# Designing a minibinder for a Sphingorhabdus attachment protein

The target is the protein required for attachment to host cells, from Sphingorhabdus.

Target sequence: MLIAHGTLIMVVDGARMAMFRNKGNVRKPSLELMVQERRITPSTAELGDDQPGRTFQSTGHRRGAYEAVDLHQLIEDTFIKEMAEMLTSVMRDDEAQAILIAPPHAMGVIRKSLPADIRQRLLAEIDKDYAGRTAIEIGQMLQQYRL

Starting binder: QKTFKELAKEALKELKELFKGSDDKLDKKIAILQFKMLVRQVERIAKIAKKKSKDDDDDDDEEIDEKFQKYFKKAFKELKEEIKKELERRKKNQ

The predicted pose of the binder on its target:
């Protein structure tokens, strides 16, 4: 696809986000990193879990396994929602259009979180996990991307 | 000693000081957005952790607060270092 000068690119998954601006043109894009974010990932120690063998831990291993799955998903979805809010805030002070790159679940969370006026300014929603890729790799993928 | 709100207010003042003498409003806006999201994530995760321990004594709430305040201080230090590096890169590329 063609990437106009000034186009914003947000790449996000459940763990990280990077936002770029194309400082180049449609023939020679040059993605400049604007901002990077990483999800806060609480460990057992950061959640305040006690040592093994306490009553909480014994009861919690059954409820804790279920609650750990729910907690993990909530933290991941909350991170993704907050990244959508960051994109919204940047775009409210900017006239640029944007490209969104995220795996399917993250894409679904973002679409529900973006205001309608911001969604209308999305040139593409690309269902790929590229959050760990370099600016060069992202730019090459975008140049080859169709529709 | 200090509440998380007091820590966050102090940290915000430190963050804004990094841009003293800078005229790039977009960089300051992005940094403030990153800071606000750090604060929101810490508060949300601490609340979730307290909810998971609600069957225990309330003493766990203070321990959870202390752990996440330590995490916040570390994360904020890293954010400041990243911003300082980016501001130095822009001075070199002028």
């Amino acid at each position: 696809m063609l990437i106009a000068h000034g186009t914003l690119i947000m790449v996000v998954d459940g763990a990280r986000m990077a936002m770029f601006r194309n400082k180049g043109n449609v023939r020679k894009p040059s993605l400049e990193l604007m901002v990077q974010e990483r999800r806060i990932t609480p460990s057992t120690a950061e959640l305040g879990d006690d040592q093994p063998g306490r009553t909480f831990q014994s009861t919690g291993h059954r409820r804790g396994a279920y609650e750990a799955v729910d907690l993990h998903q909530l933290i991941e979805d909350t991170f993704i929602k907050e990244m959508a809010e960051m994109l919204t805030s940047v775009m409210r002070d900017d006239e640029a259009q944007a490209i969104l790159i995220a795996p399917p679940h993250a894409m679904g969370v973002i679409r529900k979180s973006l205001p309608a006026d911001i969604r209308q300014r999305l040139l593409a929603e690309i269902d790929k996990d590229y959050a760990g890729r370099t600016a060069i790799e992202i730019g090459q993928m975008l140049q080859q991307y169709r529709l | 000693q200090k509440t998380f709100k007091e820590l966050a207010k102090e940290a915000l003042k430190e963050l804004k000081e990094l841009f003293k003498g800078s005229d790039d409003k977009l960089d300051k806006k992005i940094a403030i957005l990153q800071f606000k999201m750090l604060v929101r994530q810490v508060e949300r995760i601490a609340k979730i952790a307290k909810k998971k321990s609600k069957d225990d004594d309330d003493d766990d709430d203070e321990e959870i607060d202390e752990k996440f305040q330590k995490y916040f201080k570390k994360a904020f230090k890293e954010l400041k270092e990243e911003i300082k590096k980016e501001l130095e890169r822009r001075k070199k590329n002028q």

Every structure and binding outcome here comes from computation rather than experiment.

## 1. Leu26Ile/Ile48Phe

Binder Leu26 grazes target Arg21 and Met34, while binder Ile48 rests against target Leu71 and Leu74. Is Leu26Ile/Ile48Phe predicted to bind better than the starting design, our baseline?

Result: No, it is predicted comparable, so the baseline stays. Ile26 makes no lasting contact and Phe48 keeps only Leu71, suggesting the ring adds little.

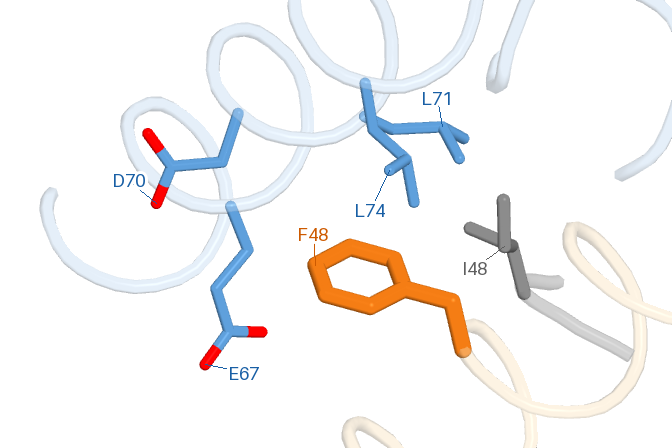
Ile48Phe near target Leu71 and Leu74, with the old side chain gray, the new one orange and target residues blue. Each close-up shows one of several predicted models, with close polar atoms joined by dashes; the text follows the consensus of the predictions, so the two can differ.

## 2. Arg44Lys

Binder Arg44 lies against target Thr78 and forms a salt bridge with target Glu82. What does Arg44Lys do to affinity?

Result: It lowers predicted affinity. Lysine keeps the charge but loses the bridge and only brushes Thr78. Arginine's longer reach probably matters.

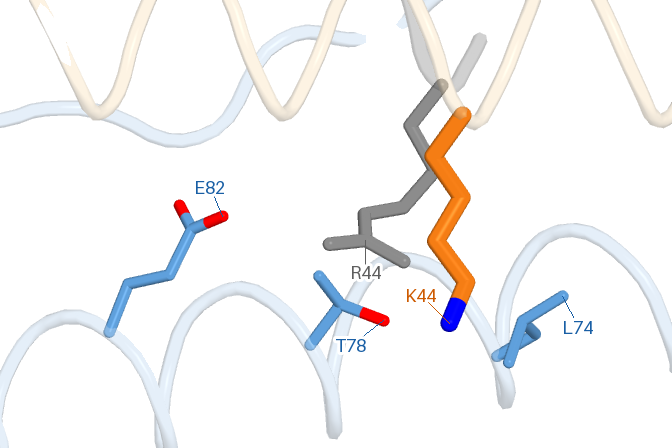
Arg44Lys beside target Thr78 and Glu82.

## 3. Gln41Met/Ile45Val

Binder Gln41 touches target Ile40 and hydrogen-bonds to its backbone; binder Ile45 nestles against target Ile40, Pro42 and Ile75. What would you predict for Gln41Met/Ile45Val?

Result: Much weaker engagement is expected, and the binder cannot be placed reliably. Methionine lacks glutamine's hydrogen-bonding amide and valine fills less space, so either could be responsible.

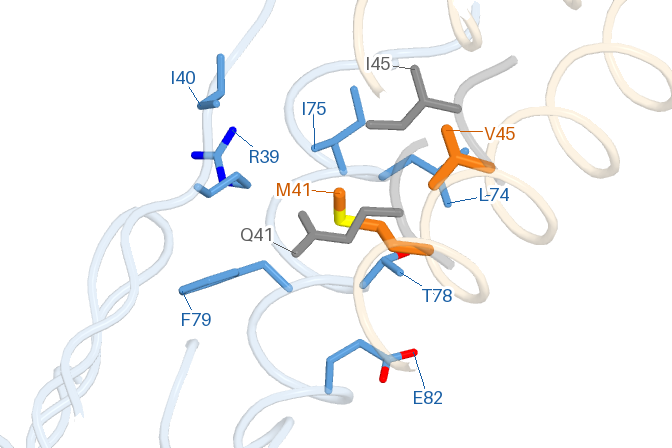
Gln41Met/Ile45Val near target Ile40 and Ile75.

## 4. Gln34Tyr/Phe68Gly

Binder Gln34 lies along target Val35 and Glu37, hydrogen-bonding to Glu37 and the neighboring Gln36 backbone. Binder Phe68 contacts target Glu46 and Leu47. How would you evaluate Gln34Tyr/Phe68Gly?

Result: Computed affinity falls sharply, with no dependable bound arrangement. Tyrosine may fit the strand poorly, while glycine removes packing and may loosen its helix.

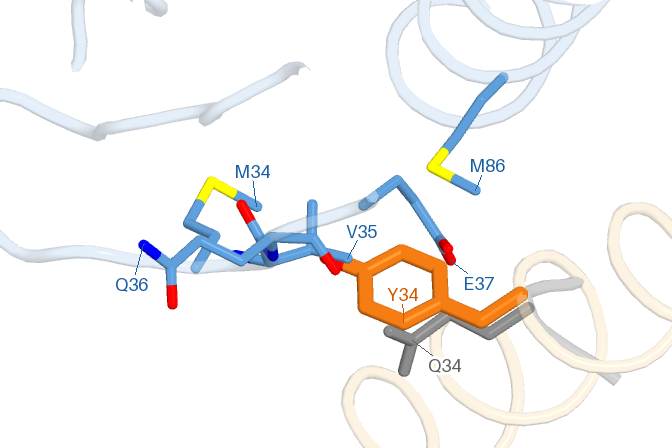
Gln34Tyr overlaid on the baseline pose, near target Val35, Gln36 and Glu37.

## 5. Ala75Glu

Binder Ala75 has no consistent target contact. Briefly: Ala75Glu and binding?

Result: Predicted binding improves, making this the baseline. Glu75 forms a salt bridge with target Arg38, the likely source of the gain. The pose also shifts: binder Ile48 meets target Ile75, and binder Lys52 leaves target Glu67.

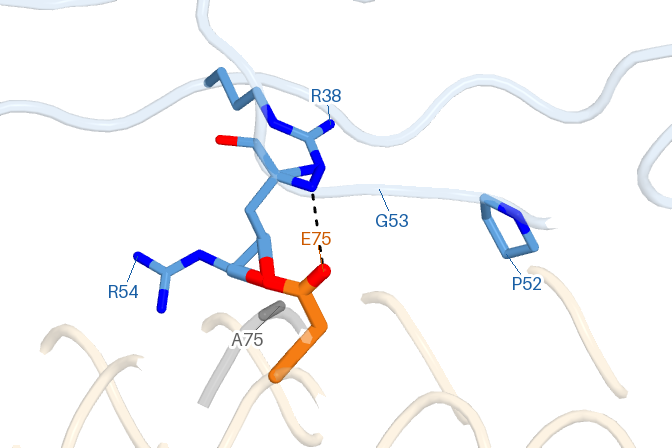
Ala75Glu near target Arg38 and Arg54.

## 6. Leu26Glu

Binder Leu26 lightly touches target Arg21 and Met34. Is Leu26Glu predicted to be the better binder?

Result: No, it is predicted worse. Glu26 merely grazes Met34, and the pose shifts. Despite new packing elsewhere, binder Lys29 and Gln41 lose their hydrogen bonds to the target backbone, which may explain the decline.

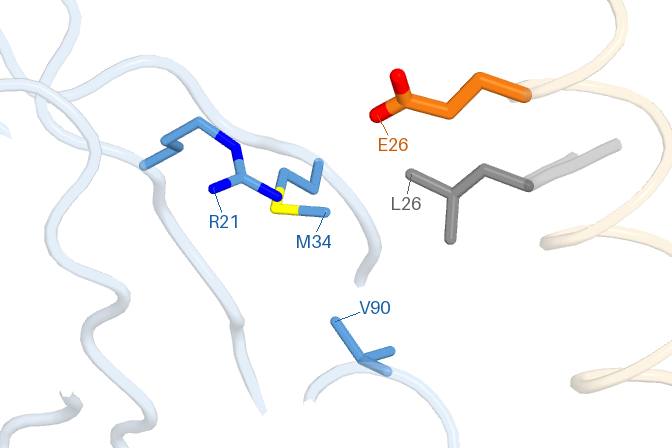
Leu26Glu near target Arg21, Met34 and Val90.

## 7. Lys67Ile/Glu75Trp

Binder Lys67 hydrogen-bonds to the backbone of target Ala45 and Glu46, and binder Glu75 pairs with target Arg38. What does Lys67Ile/Glu75Trp do to affinity?

Result: It lowers modelled affinity. In a shifted pose, Ile67 loses contact and Trp75 rests on target Ile40, which binder Tyr71 leaves. Hydrophobic bulk seems a poor exchange for those polar links.

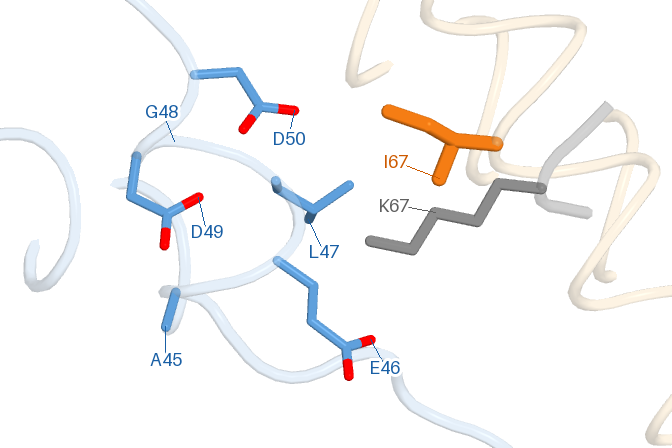
Lys67Ile near target Ala45 and Glu46.

## 8. Lys29Arg/Leu33Val

Binder Lys29 bridges to target Asp93 and hydrogen-bonds to the backbone of target Ser89; binder Leu33 covers target Met86 and Ser89. What would you predict for Lys29Arg/Leu33Val?

Result: Engagement is predicted to be far weaker, with no trustworthy placement. Arginine's bulkier tip or valine's weaker helix preference could contribute, but neither is tested alone.

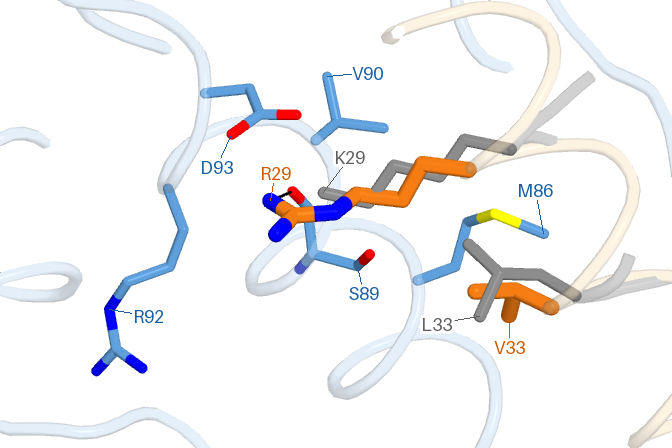
Lys29Arg/Leu33Val near target Met86, Ser89 and Asp93.

## 9. Gln34Glu/Ile48Leu

Binder Gln34 contacts target Val35 and hydrogen-bonds to target Glu37; binder Ile48 meets target Leu71 and Ile75. How would you evaluate Gln34Glu/Ile48Leu?

Result: Predicted affinity decreases greatly, and the binding mode becomes uncertain. Glu34 may repel Glu37, although leucine's different shape could also matter.

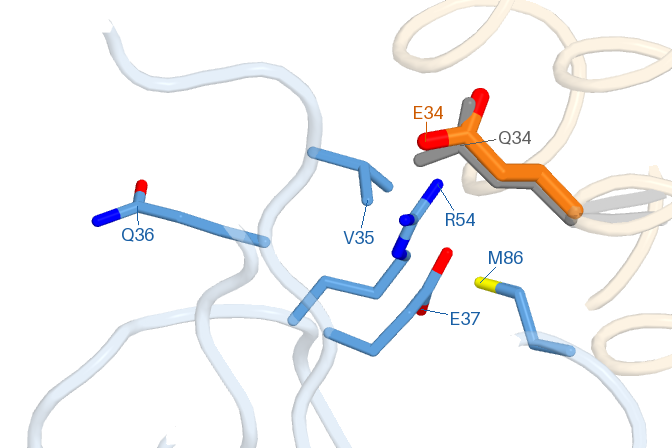
Gln34Glu overlaid on the baseline pose, near target Val35 and Glu37.

## 10. Tyr71Leu/Glu86Phe

Binder Tyr71 leans on target Ile40, while binder Glu86 has no steady partner. Briefly: Tyr71Leu/Glu86Phe and binding?

Result: Predicted binding improves greatly, and both substitutions enter the baseline. Leu71 skims target Ile40 and Glu46, while Phe86 settles against target Met34, plausibly a good hydrophobic match. Binder Lys52 also gains a salt bridge to target Asp49. Neither substitution can be credited alone.

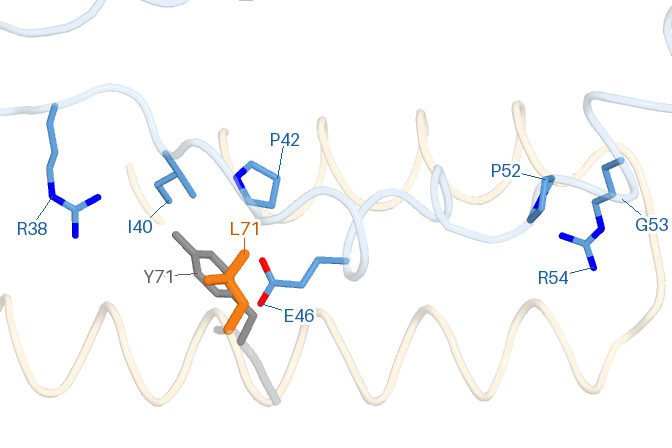
Tyr71Leu near target Ile40 and Glu46.

## 11. Ala49Gly

Binder Ala49 just reaches target Glu46 and Leu47. Is Ala49Gly predicted to bind better?

Result: No, it is predicted comparable and is not kept. Gly49 still grazes Leu47. Binder Lys52 loses its bridge to target Asp49, suggesting that link is dispensable.

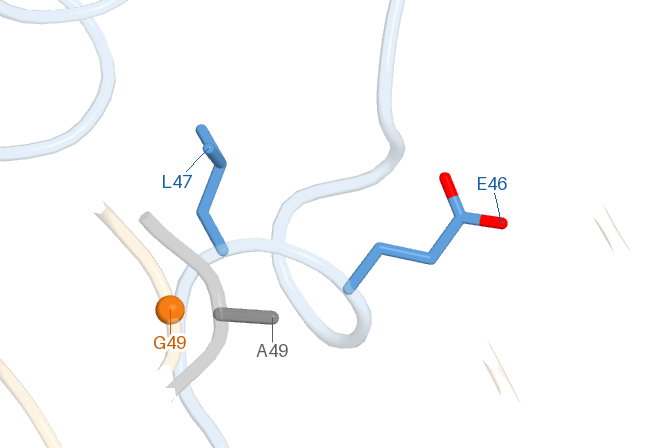
Ala49Gly beside target Glu46 and Leu47.

## 12. Leu33Ser/Phe68His

Binder Leu33 sits against target Met86 and Ser89, and binder Phe68 against target Glu46. What does Leu33Ser/Phe68His do to affinity?

Result: Predicted affinity holds steady, and the baseline stays. Ser33 hardly reaches Met86, and binder Lys29 loses contacts. New links may compensate: His68 hydrogen-bonds to the Glu46 backbone, and binder Arg40 bridges to target Glu82.

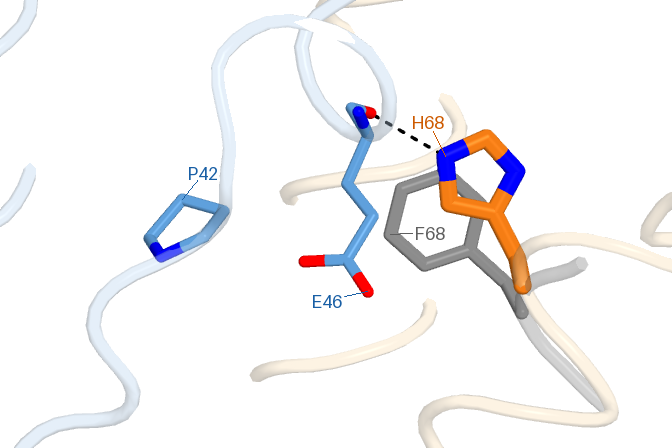
Phe68His near target Pro42 and Glu46.

## 13. Arg90Lys/Asn93Glu

Binder Arg90 pairs with target Glu32 but sits near the target's positive Lys23; binder Asn93 makes no lasting contact. What would you predict for Arg90Lys/Asn93Glu?

Result: Engagement is expected to stay similar, so neither is kept. Lys90 loses both attraction and repulsion, which may cancel. Glu93 approaches the like-charged Glu32 at little apparent cost.

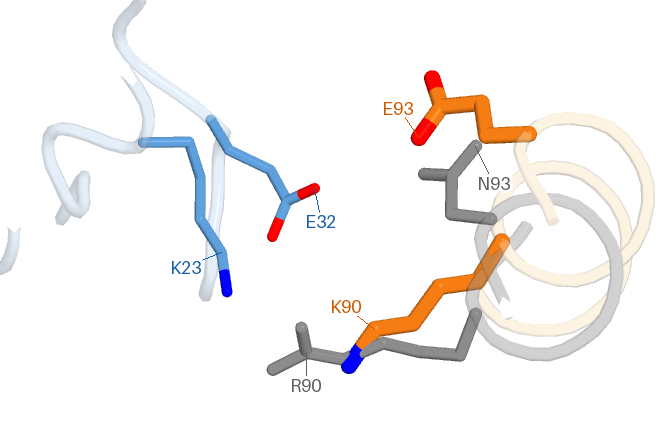
Arg90Lys/Asn93Glu near target Lys23 and Glu32.

## 14. Met37Asn/Ser53Ala

Binder Met37 presses against target Glu82, Met83 and Met86; binder Ser53 has no regular target contact. How would you evaluate Met37Asn/Ser53Ala?

Result: Computed affinity increases, giving a new baseline. Asn37 only brushes those residues and target Glu37, while Ala53 stays out of contact. Binder Arg40 gains packing against Glu82, but binder Gln34 loses its hydrogen bond to Glu37. These contacts do not clearly explain the gain.

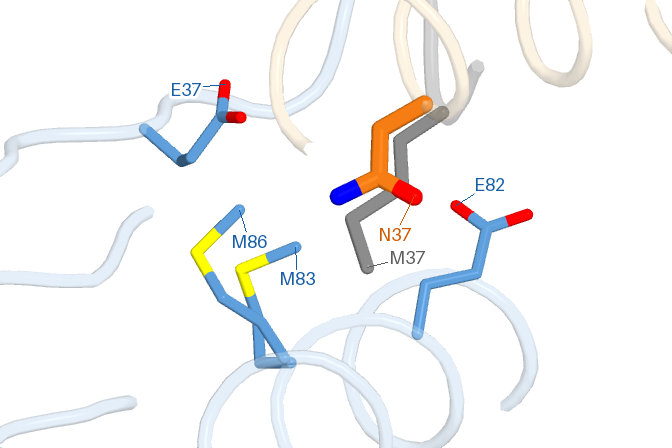
Met37Asn among target Glu37, Glu82, Met83 and Met86.

## 15. Lys29Leu/Arg89Leu

Binder Lys29 bonds with target Ser89 and Asp93, while binder Arg89 has no stable partner. Briefly: Lys29Leu/Arg89Leu and binding?

Result: No real effect is predicted, and the baseline stands. Leu29 still touches Asp93 and Leu89 stays clear, so lysine's polar bonds appear replaceable if some packing remains.

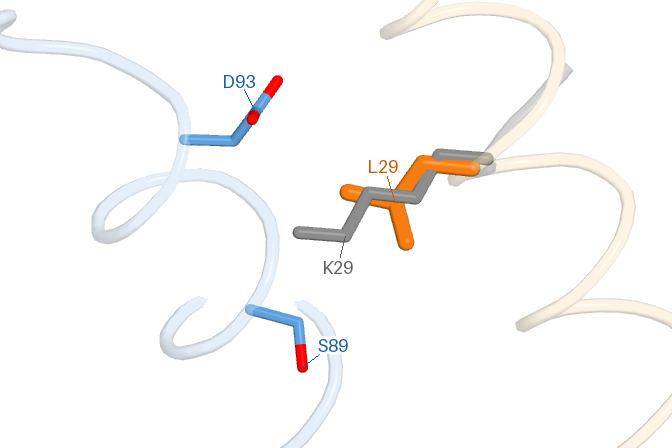
Lys29Leu beside target Ser89 and Asp93.

## 16. Lys29His/Arg44Glu

Binder Lys29 engages target Ser89 and Asp93, and binder Arg44 engages target Thr78 and Glu82. Is Lys29His/Arg44Glu predicted to bind better?

Result: No, it is predicted worse. His29 scarcely reaches its partners, and Glu44 keeps Thr78 but loses the Glu82 bridge. That loss echoes Arg44Lys, though histidine may contribute too.

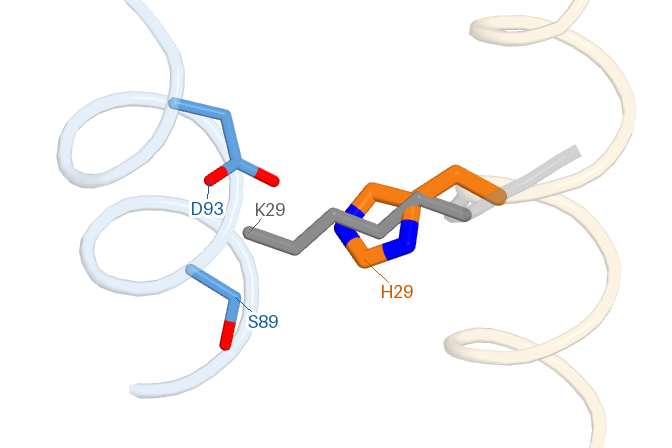
Lys29His beside target Ser89 and Asp93.

## 17. Leu26Glu

Binder Leu26 now skims target Arg21, Met34 and Val90. What does Leu26Glu do to affinity on this baseline?

Result: It again lowers predicted affinity. Glu26 bridges to Arg21 but approaches the target's negative Asp94, and binder Ile30 leaves Val90. As in design 6, binder Lys29 lets go of target Ser89, suggesting an acid here unsettles neighboring contacts.

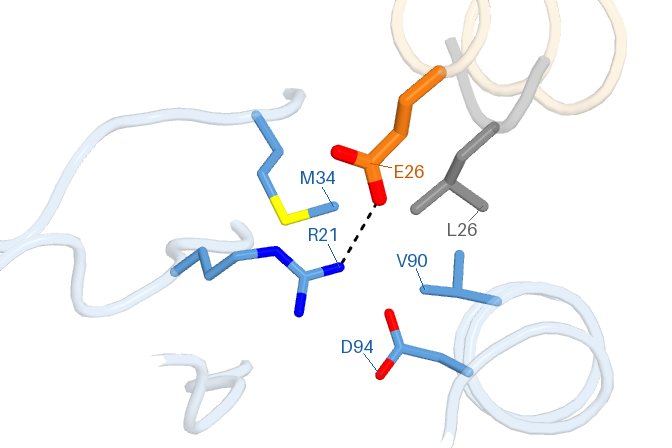
Leu26Glu near target Arg21 and Asp94.

## 18. Leu26Phe/Glu75Asp

Binder Leu26 grazes the same patch, while binder Glu75 bridges to target Arg38 and rests on target Ile40. What would you predict for Leu26Phe/Glu75Asp?

Result: Much weaker engagement is predicted. Phe26 meets target Met34 and Val90, while binder Ile30 loses Val90. Asp75, probably too short, loses the bridge and only brushes Ile40. Either substitution could contribute.

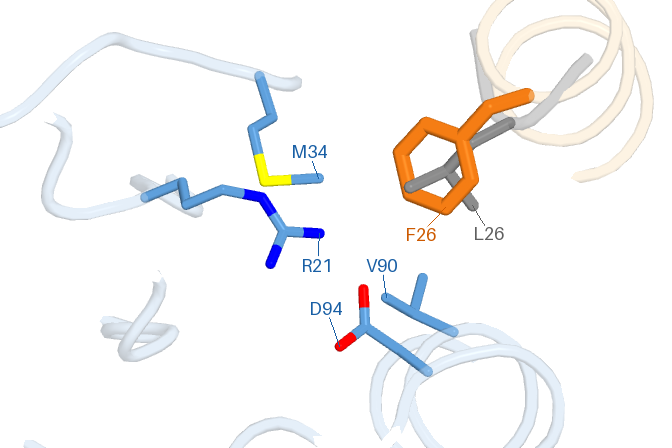
Leu26Phe near target Met34 and Val90.

## What this target wants

The best predicted binder is design 14, which carries Met37Asn/Ser53Ala/Tyr71Leu/Ala75Glu/Glu86Phe and ranks far above the start.

Final binder: QKTFKELAKEALKELKELFKGSDDKLDKKIAILQFKNLVRQVERIAKIAKKKAKDDDDDDDEEIDEKFQKLFKKEFKELKEEIKKFLERRKKNQ

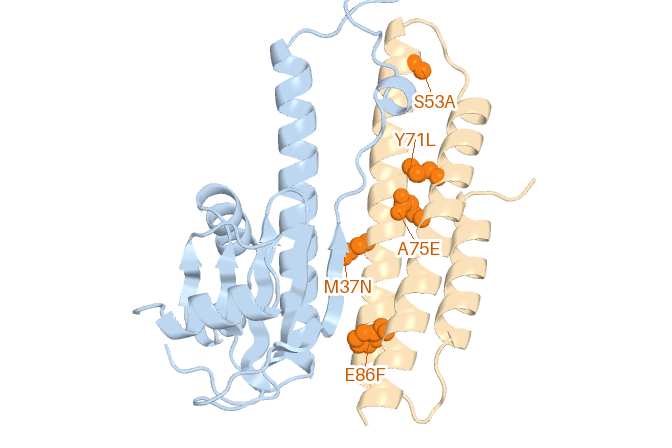
The final complex, with the target pale blue, the binder pale orange and side chains changed from the start as orange spheres.

On the binder's second helix, the predictions favor arginine at 44 to reach target Glu82. They also appear to favor glutamines at 34 and 41 to hydrogen-bond with the target backbone, and hydrophobic residues at 45 and 48 for target Ile40, Pro42, Leu71 and Ile75, although this evidence comes from paired substitutions.

On the third helix, they favor glutamate at 75, opposite target Arg38, and leucine at 71 together with phenylalanine at 86, facing target Ile40 and Met34 respectively. Binder Asn37 and Ala53 are likewise favored as a pair.

Binder positions 29, 33, 49, 68 and 90 tolerate some changes. The predictions disfavor glutamate at 26 and lysine at 44, along with combinations that remove the salt bridge at 44 or 75, replace either glutamine, or pair Arg29 with Val33.